The target is the regulatory protein ArsR from Asticcacaulis, possibly a single domain of it.

Target sequence: MTVTAHDLQNLKPNVQRATRMLKLLASEHRLMILCRLFEGEASVSDLADYLGQPIAGTSQHLAKMRAENLVITRRDGQTIYYSIGDPAAQNIVSTLCEIYRR

Starting minibinder sequence: NEEEIEAEFNENEEFSEEGLEAFKKAMVYIMRYVGALFGLKTKNVRSYLFSLSEKEAKKYAKRLVRALESEDPKENLKKLLDEI

Co-folded model of the target and the binder:
Amino acid sequence: MTVTAHDLQNLKPNVQRATRMLKLLASEHRLMILCRLFEGEASVSDLADYLGQPIAGTSQHLAKMRAENLVITRRDGQTIYYSIGDPAAQNIVSTLCEIYRR
Amino acid sequence: NEEEIEAEFNENEEFSEEGLEAFKKAMVYIMRYVGALFGLKTKNVRSYLFSLSEKEAKKYAKRLVRALESEDPKENLKKLLDEI
């Protein structure tokens, strides 16, 4: 766990961000999305296939995660690719994804 | 806000064994991060959380969210940590 000097200067916003992340991570589907995105960007259809879930439900998870800046998007033609947007999320996800690789 | 917290944790499907482990690791990370922001000791958090059942872990997570969203998140987090 790493707390920077910048984090200490912004206590209230950082506590709020951590709290929102905890709520988002209370869903195994959102945890799995993050672990898949840790390996590289993916489209909503790739993620839905990975989860074994409908595109609509997967899109709802992605919308929640994007609203909190946990994921970001890149357009390539007609396809939107998702990736992990929050550097703090990358740190936590690397630890979590060891579980799913074992 | 209470209704939102209850809905978020009640509407999620049950975790697989792997999912529960991942959720507990996420809680450890977040408690250590916020603990460090407040200068609080968090050494026992992992052993405590990993002893919990799924129901107990979700209940603890709700308590953690309530503490962090309270008017005094440092004091309320300290109370949770002192129980461990």
């Amino acid at each position: 766990m790493t707390v920077t000097a910048h984090d200490l200067q912004n206590l209230k916003p950082n506590v709020q961000r951590a709290t929102r992340m905890l709520k988002l991570l209370a869903s195994e589907h959102r945890l799995m999305i993050l672990c898949r995105l840790f390996e590289g960007e993916a489209s909503v259809s790739d993620l839905a296939d990975y989860l074994g879930q409908p595109i609509a439900g997967t899109s709802q998870h992605l919308a929640k995660m994007r609203a909190e800046n946990l994921v970001i998007t890149r357009r390539d033609g007609q396809t939107i690719y998702y990736s992990i947007g929050d550097p703090a999320a990358q740190n936590i996800v690397s630890t979590l994804c060891e579980i799913y690789r074992r | 806000n209470e209704e939102e917290i209850e809905a978020e944790f009640n509407e999620n499907e049950e975790f697989s064994e792997e999912g529960l482990e991942a959720f507990k690791k996420a809680m450890v990370y977040i408690m250590r991060y916020v603990g460090a922001l407040f200068g609080l000791k968090t050494k026992n958090v992992r052993s405590y959380l990993f002893s919990l059942s799924e129901k107990e872990a979700k209940k603890y997570a709700k308590r953690l969210v309530r503490a962090l969203e309270s008017e005094d998140p440092k004091e309320n987090l300290k109370k949770l940590l002192d129980e461990i």

All structures and binding outcomes here are computed predictions, with no laboratory measurement behind them.

Q: Is a candidate with E13D, E21D, Y33R and L37Y predicted to bind worse than the reference, the best design so far?

A: Yes, worse, so the starting design remains the reference. In the binder's second helix, Tyr33 lies against the target's Met1, Val3, Asp7, Asn14 and Ala18 and hydrogen-bonds to Asp7, whereas arginine finds no lasting partner. Tyr37 keeps the target's Leu11 and bonds to the Asp7 backbone, but loses Asn14. The shorter Asp21 only grazes the target's Ile99, and loop residue Asp13 makes no stable contact. Losing the broad ring at 33 is a plausible cause, though these edits cannot be separated.

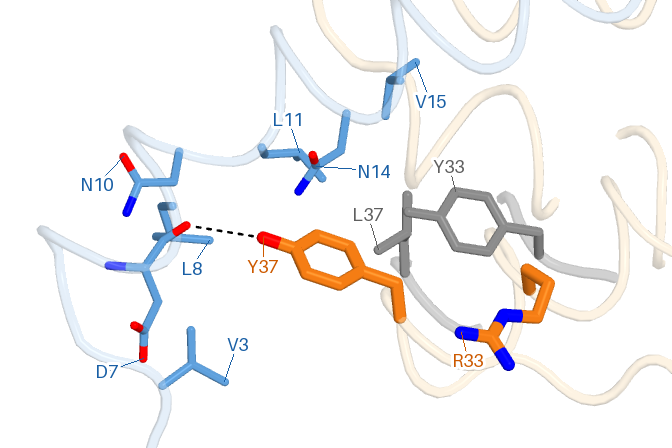
L37Y and Y33R near the target's Val3, Asp7, Leu11 and Asn14, with old side chains gray, new ones orange and target residues blue. Here and below, any dashes link polar atoms that lie close in one sampled model; the text counts only contacts that most of the models share.

Q: Does N12D leave predicted binding unchanged?

A: Yes, essentially, and the edit is not kept. The binder's loop residue Asn12 touches the target's Ser27 and hydrogen-bonds to the Ala26 backbone. Aspartate lacks the amide donor and holds neither contact, which suggests that this link is dispensable.

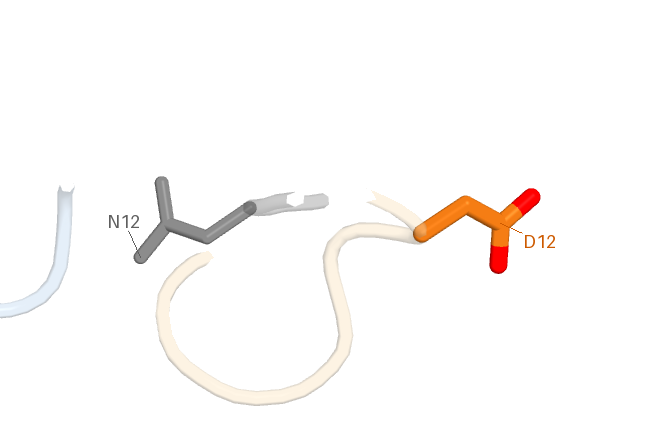
N12D, with the old binder laid onto the new pose and no target residue near enough to draw.

Q: Could E18K, F23Q, A36E and L68V weaken the interaction?

A: Yes, they are predicted to weaken it, and the reference stays. The binder's Phe23 rests on the target's Leu25 and Ala26, while Leu68, in the fourth helix, covers Val15 and Thr19. Polar Gln23 and short Val68 hardly reach the target. Lys18 keeps the target's Ile99 and Tyr100 and adds a bond to the Arg102 backbone, and Glu36 still meets Val3. Thinner hydrophobic packing may outweigh the new bond.

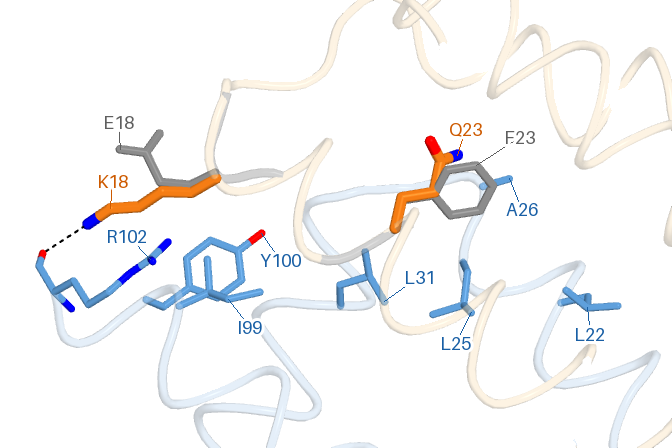
E18K and F23Q with the target's Leu25, Ala26, Ile99, Tyr100 and Arg102.

Q: Would the binder bind better or worse after F15Y, E18D, Y29R and L37V?

A: Worse, the prediction says, so none is kept. The binder's Tyr15 hydrogen-bonds to the target backbone at Leu25 and Ala26, and Asp18 gives up Tyr100 while forming a salt bridge with Arg102. Arg29 trades contact with the target's Ile92 for a bond to Thr95. Val37 retains Leu11 but no longer reaches Asp7 or Asn14. Together, the added polar links seem a poor exchange for close packing.

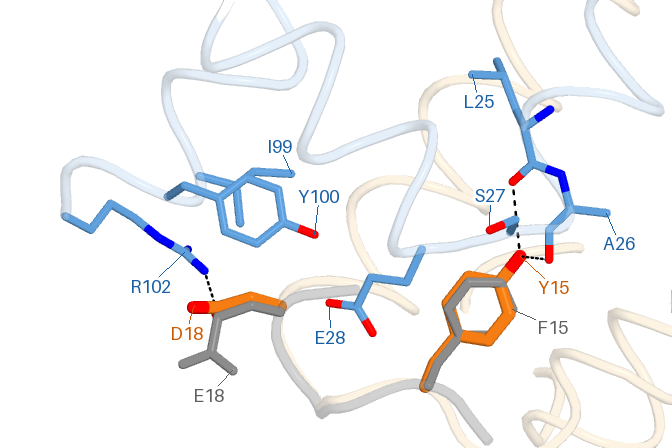
F15Y and E18D with the target's Leu25, Ala26, Glu28, Ile99, Tyr100 and Arg102.

Q: What are F15Y, A26M, R32L and Y33H likely to do to binding?

A: They are predicted to diminish it, and the reference holds. The binder's Tyr15 adds a bond to the target's Ala26 backbone, and Met26 reaches Leu22 as well as Leu25 and Leu96. However, Leu32 loses the target's Met1, and the smaller, more polar His33 keeps none of tyrosine's contacts. This again points to Tyr33, without isolating it.

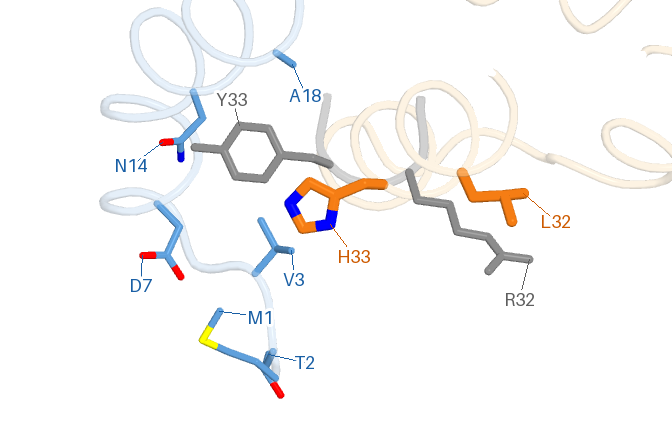
Y33H and R32L with the target's Met1, Val3, Asp7, Asn14 and Ala18.

Q: Is the L68F candidate expected to bind worse than the reference?

A: No, it comes out equivalent and is not adopted. Phenylalanine covers the target's Val15 and Thr19 just as leucine does. The site seems to accept a larger hydrophobic side chain without rewarding it.

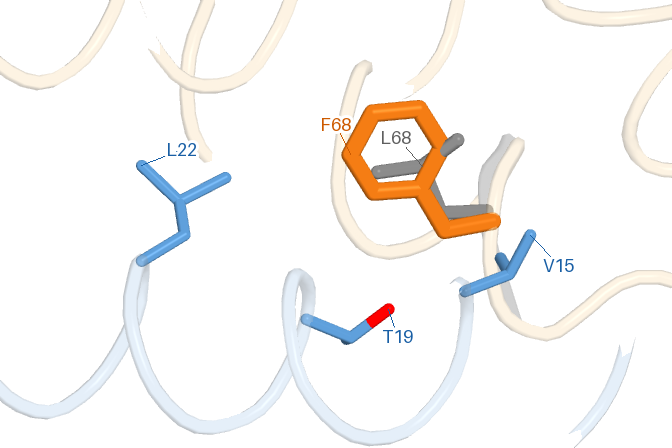
L68F beside the target's Val15, Thr19 and Leu22.

Q: Do S16N, E18V, Y29D and F38I leave binding unchanged?

A: Yes, predicted binding is about the same, as is the reference. Like serine, the binder's Asn16 hydrogen-bonds to the target's Glu28 through both backbone and side chain. Val18 still meets the target's Ile99 and Tyr100, and even Asp29 stays against Ile92. Ile38 only brushes Val15, and the binder's Gly19 loses its backbone bond to Glu28. Keeping most of the same partners may explain the tolerance.

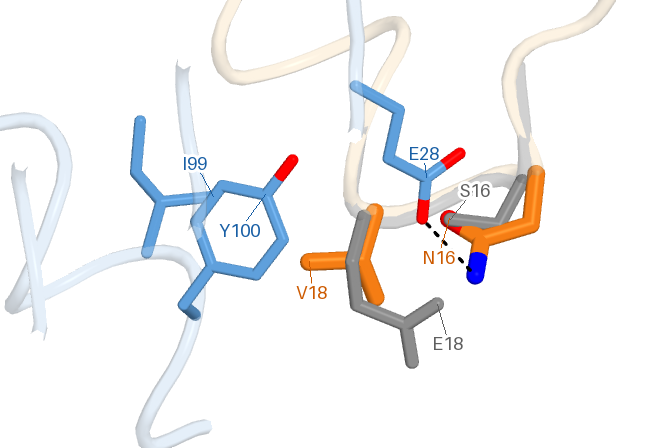
E18V and S16N with the target's Glu28, Ile99 and Tyr100.

Q: Could N1H, S16I, G19Q and E69M weaken the interaction?

A: Yes, the predicted loss is large, and all are dropped. Isoleucine has no hydroxyl to offer, and the binder's position 16 loses its hold on the target's Glu28. Gln19 puts a side chain against Glu28 and Tyr100 where glycine made a backbone bond. Met69 keeps the target's Thr19 but cannot form the salt bridge to Lys23, while position 1 stays out of contact. The loss of these polar anchors is a likely explanation.

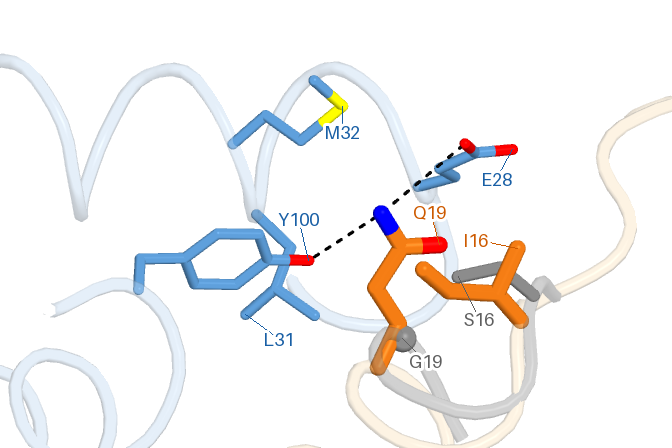
G19Q and S16I with the target's Glu28, Leu31, Met32 and Tyr100.

Q: Would the binder bind better or worse after E14M, S16K, A26T and E69P?

A: Far worse, in the prediction, so the reference stands. No reliable bound arrangement emerges, and new contacts cannot be read. In the reference, the binder's Glu14 skims the target's Glu28, Ser16 bonds to it, Ala26 sits against Leu25 and Leu96, and Glu69 pairs with Lys23. Proline could disturb the fourth helix and branched threonine could crowd position 26, but both ideas are conjecture.

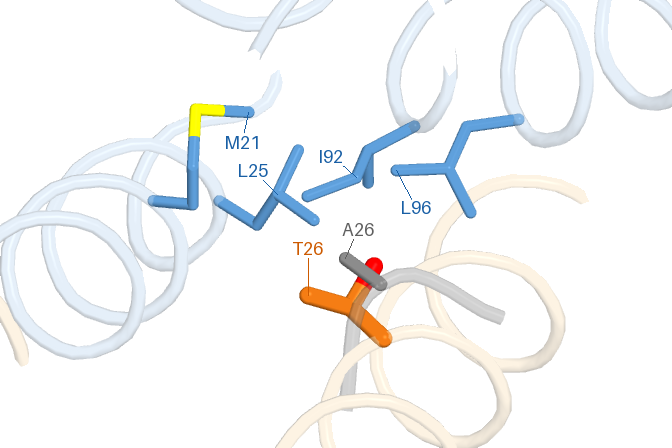
A26T with the target's Met21, Leu25, Ile92 and Leu96, in an uncertain pose.

Q: What is E6D likely to do to binding?

A: Nothing of note is predicted, and it is not kept. This position in the binder's first helix has no lasting target contact with either residue, and the edit preserves its charge.

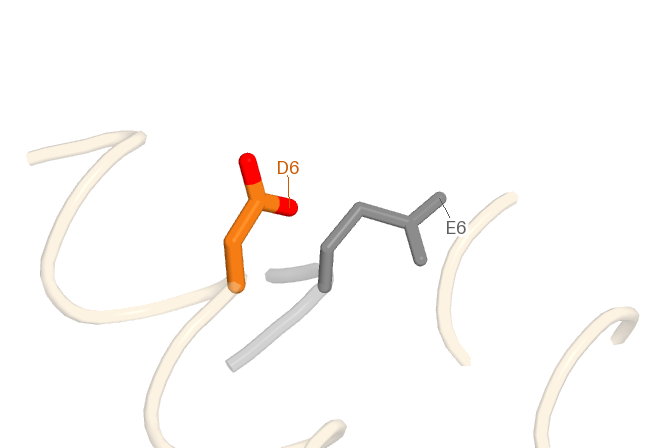
E6D, with no target residue close enough to be shown.

Q: Is the I30L candidate predicted to bind worse than the reference?

A: No, it is equivalent, and Ile30 stays. In the middle of the binder's second helix, leucine keeps the target's Ala18, Met21 and Leu22 and also reaches Ile92. This hydrophobic patch appears content with either isomer, and the extra contact brings no clear benefit.

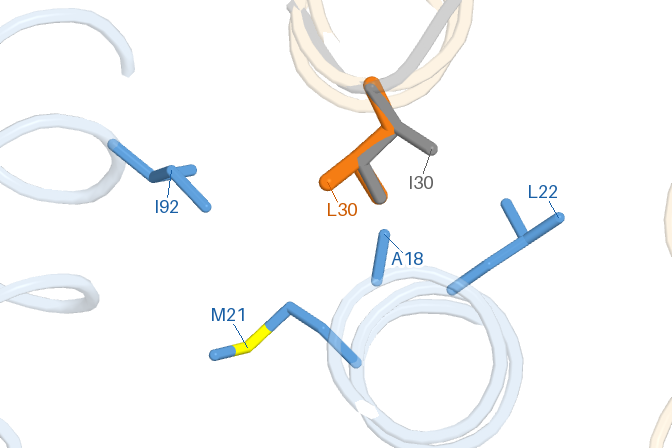
I30L among the target's Ala18, Met21, Leu22 and Ile92.

Q: Does F38R leave binding unchanged?

A: No, predicted binding falls sharply, and the edit is discarded. The binder's Phe38 lies against the target's Val15, which arginine scarcely touches. The binder's Tyr33 also loses Val3 and Asp7, and Lys25 loses Leu96. Isoleucine had little contact here too, yet was tolerated in an earlier candidate, so the trouble is probably a long, charged side chain in a hydrophobic spot.

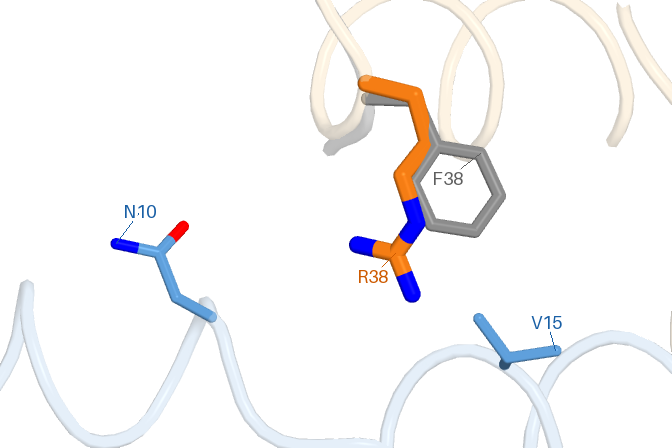
F38R near the target's Asn10 and Val15.

Q: Could A22M weaken the interaction?

A: Unlikely; it is predicted to strengthen it, and this candidate becomes the reference. Ala22, early in the binder's second helix, reaches only the target's Tyr100. Methionine keeps that contact and extends to Leu31. Its flexible, nonpolar side chain probably fills space that alanine leaves empty. The gain belongs to this edit alone, and comes even though the binder's Glu18 slips off Ile99 and Ile30 off Met21.

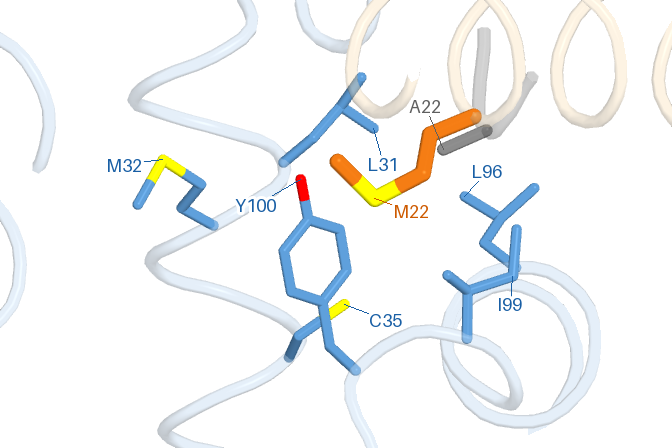
A22M with the target's Leu31, Cys35, Leu96, Ile99 and Tyr100.

Q: Would the binder bind better or worse after E21V, M27L, L37F and E69D?

A: Much worse, by prediction, so the A22M design remains the reference. The binder's Val21 loses the target's Ile99, and Phe37 keeps Val3, Leu11 and Asn14 but not Asp7. Leu27 sits more firmly on the target's Leu22. Asp69 retains its charge but seems too short, grazing Thr19 and losing the Lys23 salt bridge. That bridge may matter, though the other edits could share the blame.

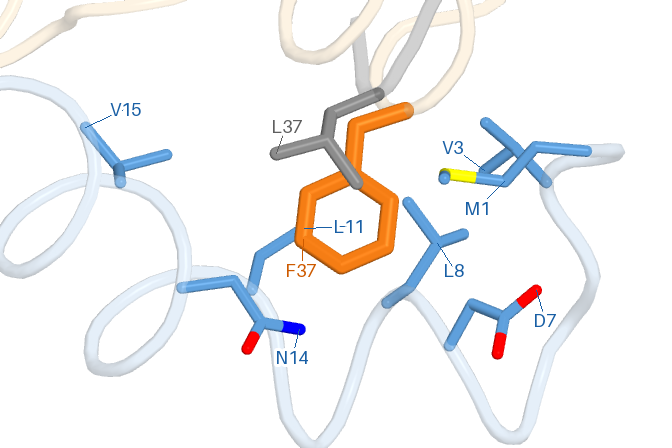
L37F with the target's Val3, Asp7, Leu11 and Asn14.

Q: What is R32H likely to do to binding?

A: It is predicted to do little, and is not carried forward. Histidine settles against the target's Met1, which the reference's arginine only brushes. A chain end is often mobile, so firmer contact there may be worth little.

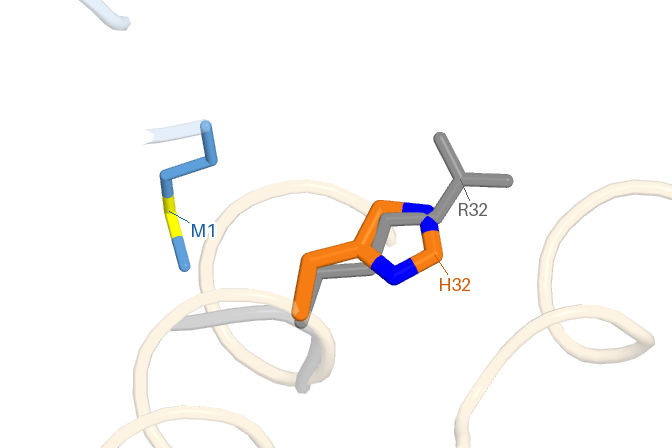
R32H next to the target's Met1.

Q: Is the L64P candidate expected to bind worse than the reference?

A: Yes, far worse, and Leu64 stays. This leucine in the binder's fourth helix rests on the target's Leu22, which proline hardly reaches. Proline also lacks the backbone hydrogen that a helix needs. Along the second helix, the binder's Tyr33 loses the target's Ala18 and Val34 loses Val15, so the damage may extend to how the helices sit together.

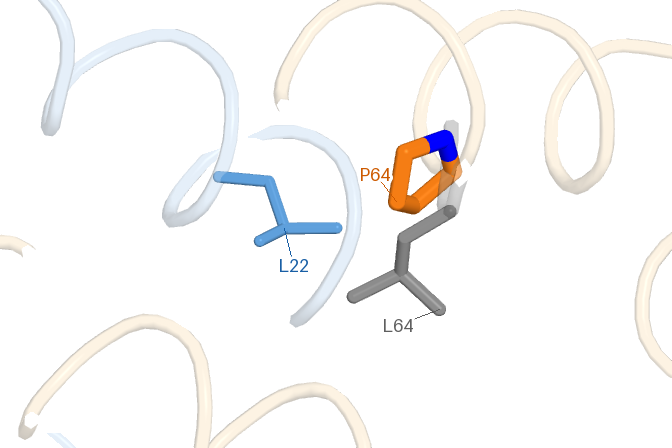
L64P beside the target's Leu22.

Q: Do N10L, E18I, K25M and Y29L leave binding unchanged?

A: No, predicted binding goes up, and all join A22M in the new reference. The binder's Ile18 lies against the target's Ile99 and Tyr100, where glutamate had lost steady contact. Met25 spans Thr95, Leu96 and Ile99, where lysine met only Leu96. Leu29 keeps Ile92 and Thr95, and loop residue Leu10 just skims Ala26. The binder's Met22 now also reaches Leu96 and Ile99. A more continuous nonpolar face probably suits this target helix, though no single edit can be credited.

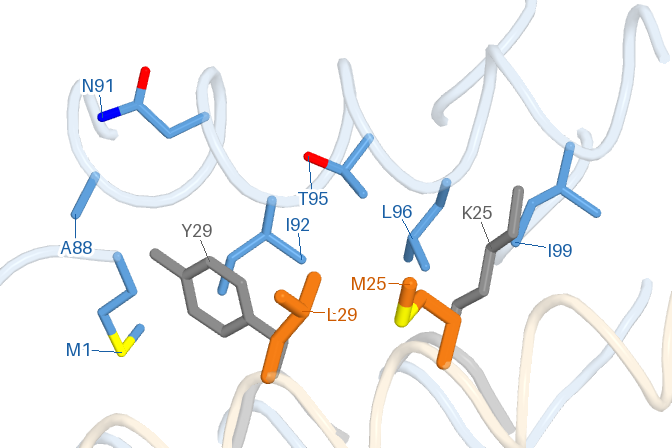
Y29L and K25M along the target's Ile92, Thr95, Leu96 and Ile99.

Q: Could E11Q, F23Y, A36L and L68E weaken the interaction?

A: Yes, a large drop is predicted, and the reference is retained. The binder's loop residue Glu11 hydrogen-bonds to the target's Ser27 and forms a salt bridge with Arg30, and neutral glutamine holds neither. Tyr23 gains the target's Leu22 and Leu25 and bonds to the Leu22 backbone, while Leu36 firms up contact with Val3. Glu68 bonds to Thr19 but puts a charge against Val15. The lost bridge, or polar groups entering hydrophobic surroundings, could explain the drop.

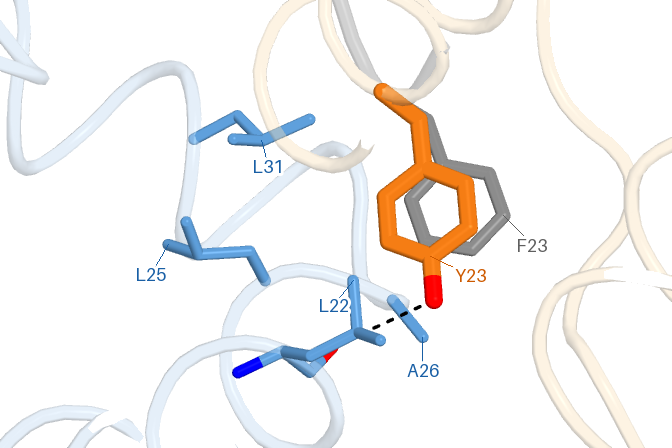
F23Y with the target's Leu22, Leu25, Ala26 and Leu31.

Q: Would the binder bind better or worse after L37M?

A: Neither, as predicted binding is similar, and the edit is not kept. Methionine holds the target's Leu11 and Asn14 but lets go of Val3, while the binder's Phe38 picks up Leu8. Another flexible hydrophobic side chain seems to serve about as well here.

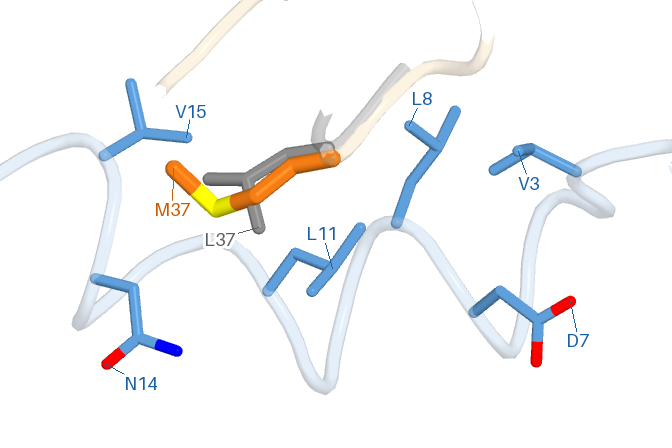
L37M with the target's Val3, Leu8, Leu11 and Asn14.

The best design overall carries N10L, E18I, A22M, K25M and Y29L. It has a confidently modelled interface and is predicted to bind far better than the starting design.

Final sequence: NEEEIEAEFLENEEFSEIGLEMFKMAMVLIMRYVGALFGLKTKNVRSYLFSLSEKEAKKYAKRLVRALESEDPKENLKKLLDEI

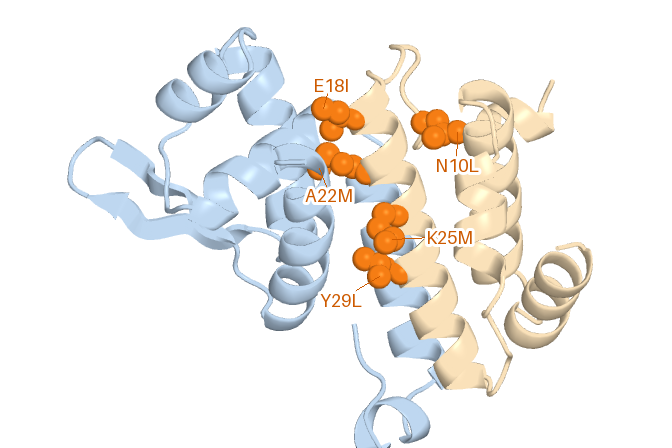
The final complex, with the target pale blue, the binder pale orange and side chains that differ from the start as orange spheres.

The predictions favor a binder with a long nonpolar helical face. At one end, methionine at binder position 22 reaches the target's Leu31, Leu96, Ile99 and Tyr100, and it is the only edit that helps in isolation. Ile18, Met25 and Leu29, introduced as a group, extend that face along the target from Ile92 to Tyr100. Further on, the predictions support leucine or isoleucine at 30 against the target's Ala18, Met21 and Leu22, leucine or methionine at 37 against Leu11, and a hydrophobic residue at 38 beside Val15. The binder's Phe23 and Tyr33 look worth keeping, although they were only changed alongside other edits. The fourth helix contributes Leu64 against the target's Leu22, and leucine or phenylalanine at 68 against Val15 and Thr19.

Around this core, the favored designs keep polar anchors: serine or asparagine at binder position 16 for the target's Glu28, Glu11 for Ser27 and Arg30, and Glu69 for Lys23. This evidence also comes from combined edits. The clearest things to avoid are arginine at 38 and proline at 64. Shortening hydrophobic side chains or trading their packing for new hydrogen bonds also tends to accompany weaker predicted binding, while the edits tried at binder positions 6, 12 and 32 make little difference on their own.